The binder covered a patch of lumazine-binding protein made up of a few strands, a helix rich in charged side chains, and the loops around them.

Target sequence: MTDITVVGDAPEIDEIKRVVQLYVDGFQGGQEKLEEAFHKDAWIFAVDADGKLATDLISDRFERWAASHRKVKSRFIAVTQAGEIASVLLGFDNSDNLADSWVDVVTLVKVDGIWKITNKTAAHSTRAAWAKPNDPYSENRENISPRSQRLPGS

Starting binder, an 89-residue minibinder of three helices: GKSIEELLEEIAELIRRFNEIVDVGNDKVTDDQLSEKAERIIALAEDVIKNYEVKDEEEKEILEEIKKINKDFQEQWAGIAALIERKAQ

Co-folded model of the target and the binder:
Amino acid sequence: MTDITVVGDAPEIDEIKRVVQLYVDGFQGGQEKLEEAFHKDAWIFAVDADGKLATDLISDRFERWAASHRKVKSRFIAVTQAGEIASVLLGFDNSDNLADSWVDVVTLVKVDGIWKITNKTAAHSTRAAWAKPNDPYSENRENISPRSQRLPGS
Amino acid sequence: GKSIEELLEEIAELIRRFNEIVDVGNDKVTDDQLSEKAERIIALAEDVIKNYEVKDEEEKEILEEIKKINKDFQEQWAGIAALIERKAQ
């Protein structure tokens, strides 16, 4: 896997990844992990299936996210740091559940020496939208030419 | 009659819309409405699993996918439903 590290000195990429990984792990009943990963004032912005913007205070979502026990696999697509701010493009996919895929851009700030997520911007995606060829989460057979697949009649 | 591929896509879309409601609190869907949506998804998936007659190996693989997403969704819903029940007490 190739990390994209941007601009000048980025000495804290591993800690930024660790904080974002707490968010990912929080879907497995980890409300304390979500509370460590997110700043208390963090917001979600998402475009729903009708093309409308939905927003919420993320701390109001922690219980539902943790209770969902969603079986997701994540991949860091891009990680950047510029001083005390950072951004992460993060793909979520479940090779056993095509209905539960999305892409996040999360932004982080370092406050009082501690990295916290302050924004999650999410969009629905198909697996192919962010997967590399030969990525273990991409299910390459489903992305191969449909000549070996049966299509619905028309 | 819908193909099994179309049924998978329908179930997947319903799950995706359910997850949008869970993920962002700006949706004003009540707990009863959320329960109704979950139960509809499960009922559709289980009807396909029970009643669809598989014709070839490709359809068998798609049916196995429907079984997997239904199982995962039911586990997700069980967790959320338990939370809803605890908060109503």

All structures and binding outcomes here were computational estimates, and none was measured. Every swap was made in the binder, starting from the incumbent, the best design up to that point.

The first design changed glutamate 20 to phenylalanine, in helix 1, and was predicted to boost binding. Glu20 had rested against target Asp48 and Ala49, hydrogen bonding to the latter's backbone. The ring gave up that bond but spread across target Ala46, Val47, Asp48, Ala54 and His124, probably burying nonpolar surface while removing a charge from beside an acid. This became the incumbent.

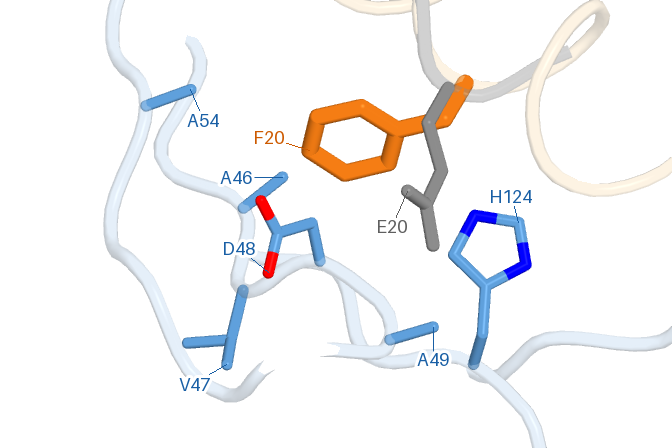
Glutamate 20 to phenylalanine, with the old side chain gray, the new orange, and target residues including Ala46, Asp48 and His124 blue. Throughout, dashed lines are the polar contacts of just the one model drawn; only those that persist from model to model count as bonds in the text.

Changing phenylalanine 20 to serine, glutamate 65 to aspartate, lysine 68 to phenylalanine and leucine 83 to isoleucine sent computed binding down. Ser20 only grazed target Asp48 and Ala49, and Ile83 lost leucine's contacts with target Arg64 and Ala67. A new hydrogen bond from Asp65 to target Ser145 apparently could not compensate.

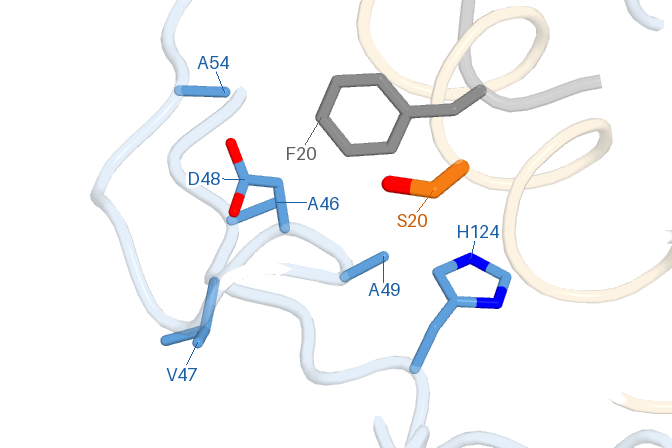
Phenylalanine 20 to serine, beside target Asp48, Ala49 and His124.

Glutamine 76 to aspartate, alone in helix 3, was predicted to be severely damaging. Glutamine had lain against target Ser68 and Arg70. The shorter aspartate kept only Arg70 and brought its charge near target Asp100, suggesting both repulsion and poorer packing.

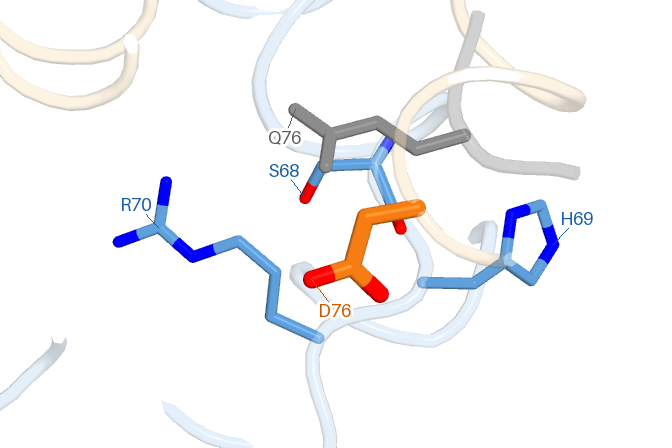
Glutamine 76 to aspartate, with target Ser68, His69 and Arg70.

A design combining asparagine 19 to glutamate, phenylalanine 20 to alanine and valine 22 to tryptophan was inferior by the score. Glu19 traded a hydrogen bond to target Asp100 for a salt bridge to target Arg70, and Trp22 hydrogen bonded to target Arg64. However, Ala20 lost nearly all the ring's contacts, and the binder shifted, breaking the salt bridge between its Asp31 and target Arg64.

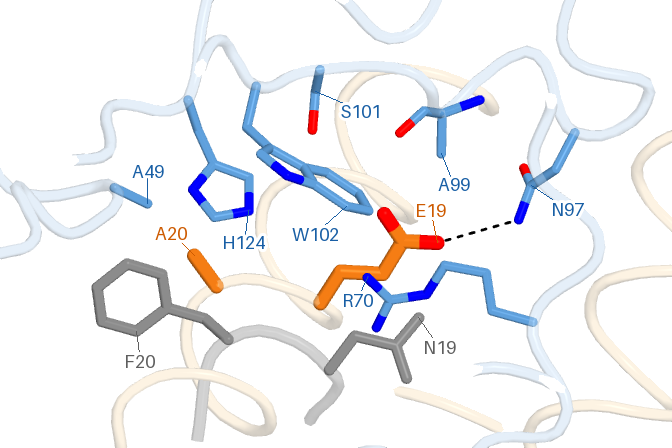
Asparagine 19 to glutamate and phenylalanine 20 to alanine, near target Arg70 and His124.

With isoleucine 21 to threonine, aspartate 23 to leucine and leucine 83 to isoleucine, computed binding dropped sharply. The binder could not be placed reliably, so its new contacts were unknown. One plausible cost was Asp23's salt bridge to target Arg70, which leucine cannot form.

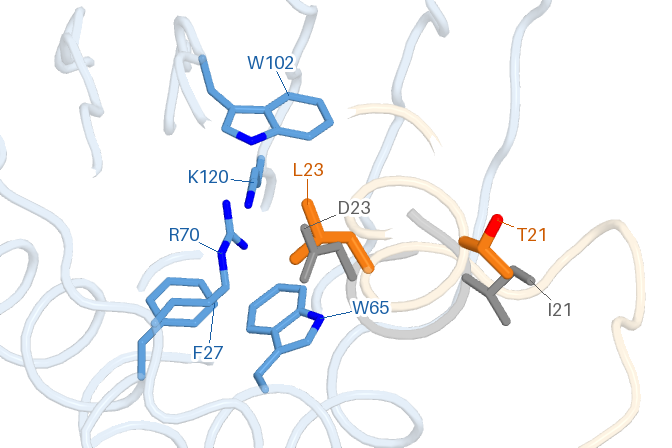
Aspartate 23 to leucine and isoleucine 21 to threonine, with target Trp65 and Arg70.

Asparagine 19 to serine, lysine 68 to isoleucine, glutamine 76 to alanine and leucine 83 to histidine were together predicted to diminish binding greatly. Contact thinned in several places: Ser19 scarcely reached target Arg70 and Asp100, Ile68 only brushed target Asp96, and Ala76 no longer lay against target Arg70. His83 also lost target Arg64.

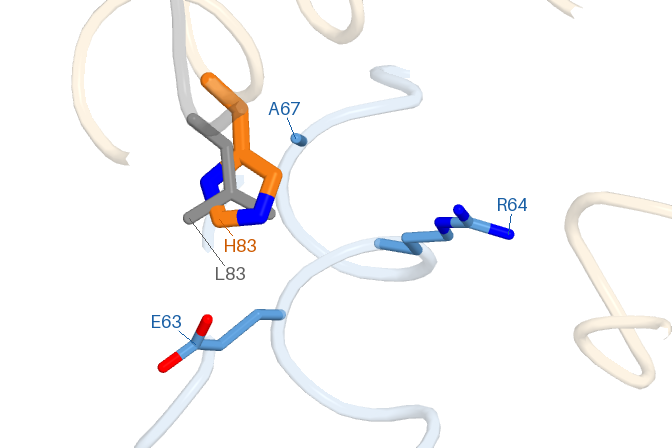
Leucine 83 to histidine, facing target Glu63, Arg64 and Ala67.

The next design changed valine 22 to leucine, valine 24 to leucine, glutamine 76 to histidine and glycine 79 to tyrosine, and was far inferior by the score. No dependable model of the complex emerged. Val24 had nestled against target Ile44, Ala46 and Ala54, and extra bulk there or at position 79 may have crowded the interface.

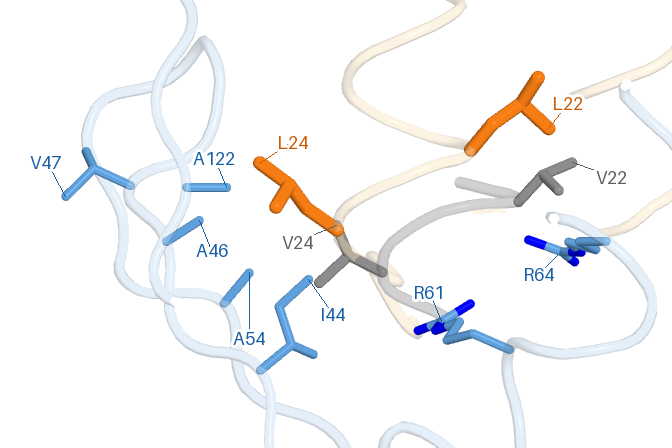
Valine 22 to leucine and valine 24 to leucine, with target Ile44, Ala54 and Arg64.

Swapping arginine 16 to tyrosine, valine 22 to tryptophan, aspartate 23 to lysine and lysine 87 to tyrosine was predicted to be very damaging. The binder's placement was again uncertain. The swaps removed the salt-bridge partners of target Arg70 and Glu63, and Lys23 might have repelled the arginine that Asp23 had attracted.

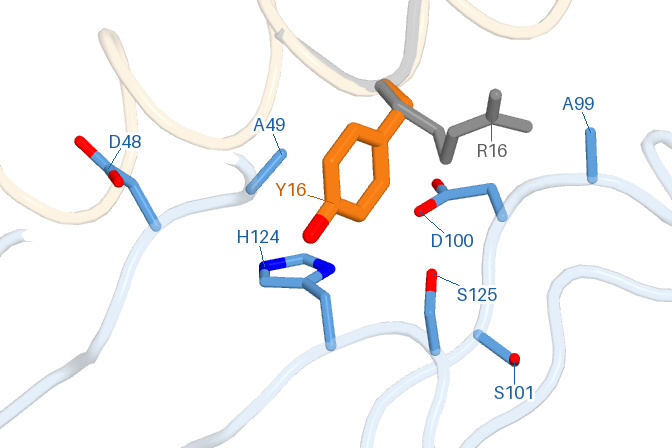
Arginine 16 to tyrosine, laid onto the earlier design's pose near target Ala99 and His124.

When leucine 34 to proline was tried in helix 2, computed binding went down steeply. Leucine had hardly touched target Arg64, so the effect was probably indirect. Proline lacks the backbone hydrogen that a helix uses for bonding, and a distortion would fit the loss of the nearby salt bridge from binder Asp31 to target Arg64.

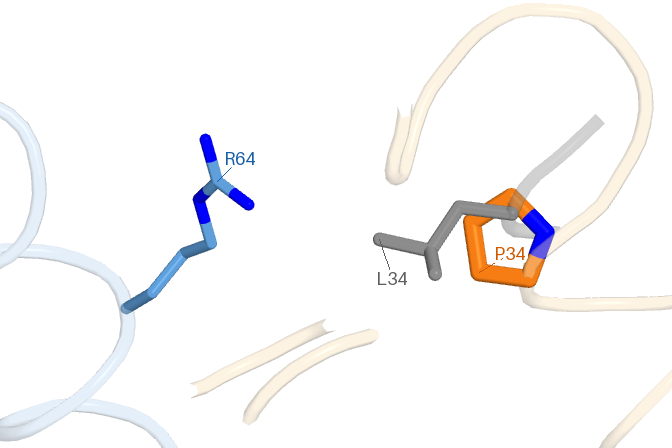
Leucine 34 to proline, with target Arg64.

Phenylalanine 20 to isoleucine, leucine 44 to phenylalanine, glutamate 46 to aspartate and glutamine 76 to glutamate were jointly predicted to diminish binding. Ile20 kept target Asp48 and His124 but lost Ala46, Val47 and Ala54, suggesting that being nonpolar was not enough without the ring's breadth. Glu76 retained glutamine's packing but added a charge, while binder positions 44 and 46 stayed off the interface.

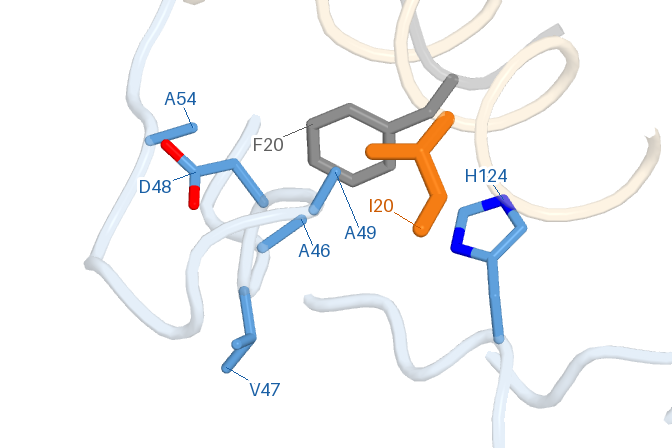
Phenylalanine 20 to isoleucine, among target Ala46, Asp48, Ala54 and His124.

With glutamate 9 to aspartate, alanine 12 to valine, isoleucine 69 to methionine and aspartate 72 to serine, computed binding went up. Three swaps converged on one target loop. Val12 reached its Leu98 and Ala99, which alanine had largely missed, and Met69 added packing against its Leu98 and a backbone hydrogen bond with its Asp96. Ser72 gave up a salt bridge to target Lys71 but removed a like charge beside target Asp96. Asp9 made only glancing contact. A better fit to the loop seemed the likely reason, and all four swaps joined Phe20 in the incumbent.

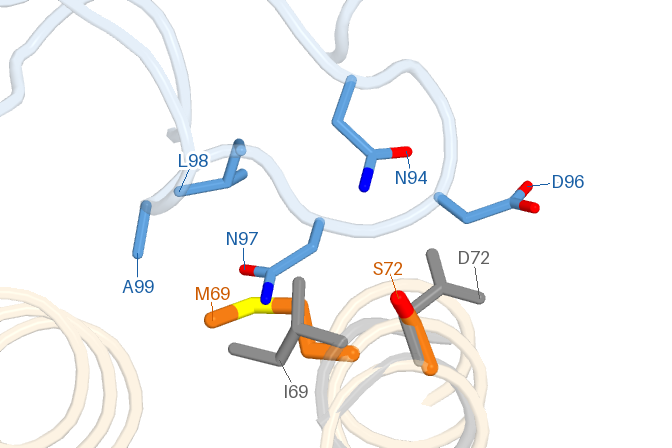
Isoleucine 69 to methionine and aspartate 72 to serine, with the old binder laid onto the new pose by target Asp96, Asn97 and Leu98.

A design carrying phenylalanine 20 to glutamine, valine 22 to alanine and glutamine 76 to glutamate proved inferior by the score. Gln20 hydrogen bonded to the backbone of target Val47 and Ala49 but surrendered most of the ring's packing. Ala22 exchanged packing against target Arg64 for a backbone hydrogen bond, and Glu76 put a negative charge near target Asp100, as aspartate had.

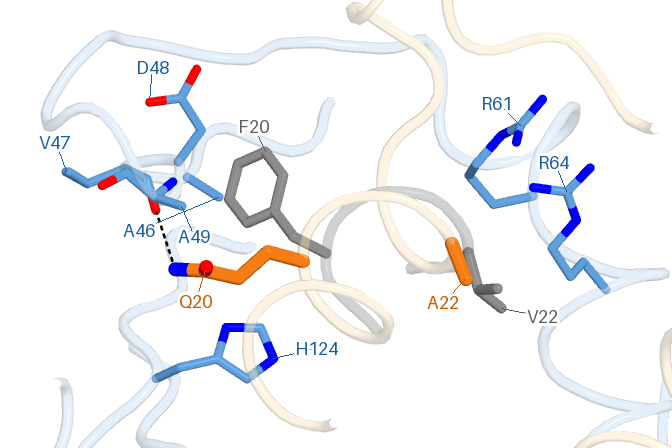
Phenylalanine 20 to glutamine and valine 22 to alanine, with target Val47, Ala49 and Arg64.

Glutamate 5 to arginine, aspartate 9 to lysine, arginine 17 to lysine and leucine 83 to isoleucine were predicted to be tolerated, without gain. The helix 1 positions lost only marginal contacts, which may be why two charge reversals mattered so little, and Ile83 still met target Glu63 and Ala67. The incumbent stayed.

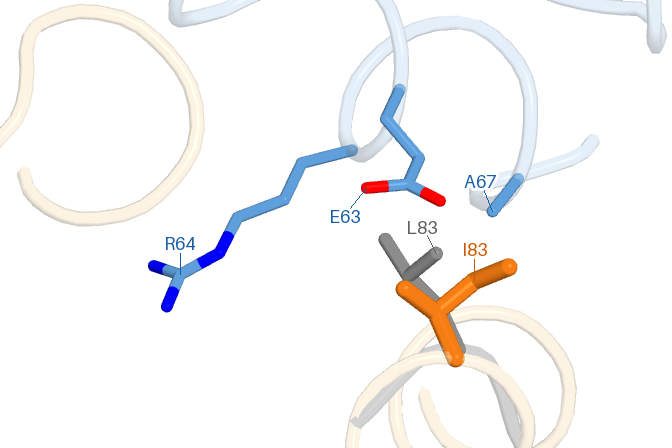
Leucine 83 to isoleucine, opposite target Glu63, Arg64 and Ala67.

Changing glutamate 5 to tryptophan, aspartate 9 to phenylalanine, arginine 16 to glutamine and valine 22 to leucine left computed binding about level. Both new rings settled against target Ile144, Gln16 added a hydrogen bond to the backbone of target Ala99, and Leu22 kept target Arg64. The contacts did not explain the lack of benefit, and the swaps were not retained.

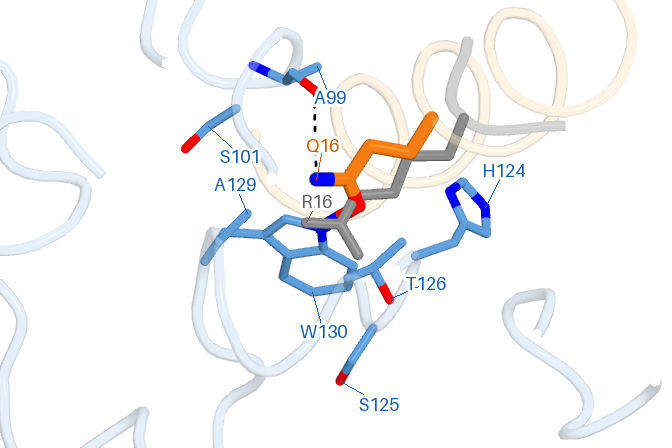
Arginine 16 to glutamine, near target Ala99 and Thr126.

Aspartate 56 to asparagine, glutamine 76 to methionine and leucine 83 to aspartate were predicted to be advantageous as a set. Met76 lay against target Ser68 and Arg70 as glutamine had, its nonpolar chain perhaps better suiting the arginine's stalk. Hydrogen bonds also appeared from the backbone of binder Ile21 to target Arg61 and from binder Ser72 to target Asn94. Asn56, in a loop, made no lasting contact, and Asp83 sat near the like charge of target Glu63. No swap could be credited alone, and all three entered the incumbent.

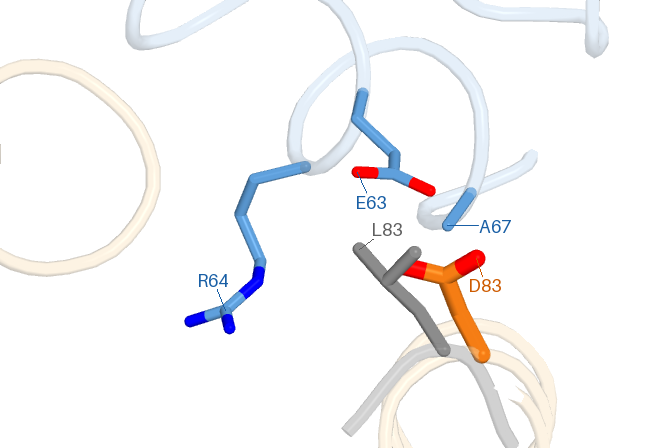
Leucine 83 to aspartate, with target Glu63, Arg64 and Ala67.

After leucine 8 to methionine, methionine 76 to asparagine, glycine 79 to phenylalanine and isoleucine 80 to aspartate, computed binding fell a long way. Asn76 only skimmed the surface methionine had covered, and Asp80 replaced packing against target Arg64 and Ser68 with a hydrogen bond to the latter's backbone. These losses apparently outweighed new contacts from Met8 to target Leu98 and from Phe79 to target His69.

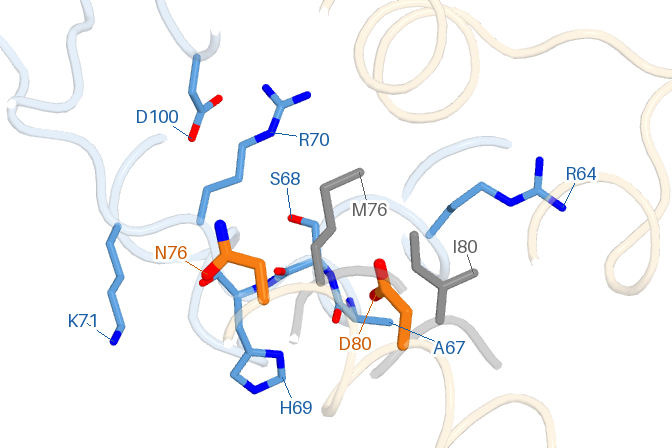
Methionine 76 to asparagine and isoleucine 80 to aspartate, beside target Arg64, Ser68 and Arg70.

The best design overall therefore differed from the start by Asp9, Val12, Phe20, Asn56, Met69, Ser72, Met76 and Asp83. It was far superior to the start by the score, and its interface was predicted with confidence.

Final sequence: GKSIEELLDEIVELIRRFNFIVDVGNDKVTDDQLSEKAERIIALAEDVIKNYEVKNEEEKEILEEIKKMNKSFQEMWAGIAADIERKAQ

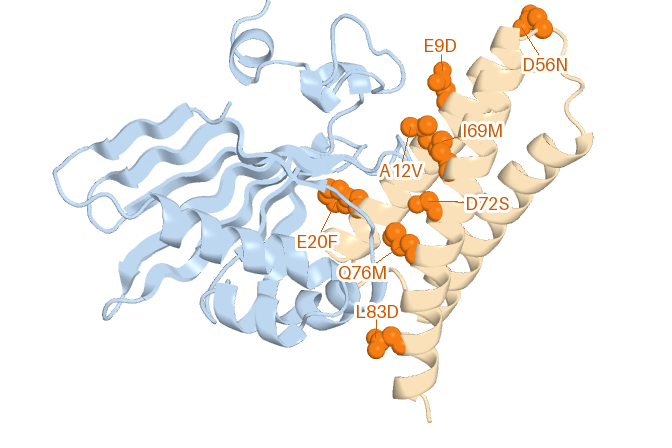
The whole final complex, with the target pale blue, the binder pale orange, and side chains that differ from the start as orange spheres.

The predictions favored a broad aromatic ring at binder position 20, over the target's strands and His124; every design with a smaller or polar residue there fared worse. At position 76 they favored a long, uncharged side chain against target Ser68 and Arg70. On the weaker evidence of grouped swaps, they also preferred valine at 12 and methionine at 69 against the target loop around Leu98, with a neutral serine at 72 beside target Asp96. Binder Asp23, paired with target Arg70, and the nonpolar Val24 and Ile80 looked worth keeping, although none was changed alone. Positions 5, 9 and 83 appeared more forgiving. The clearest predicted liabilities were aspartate at 76, near target Asp100, and proline within helix 2, and designs that gave up packing at 20 or 80 for hydrogen bonds also lost ground.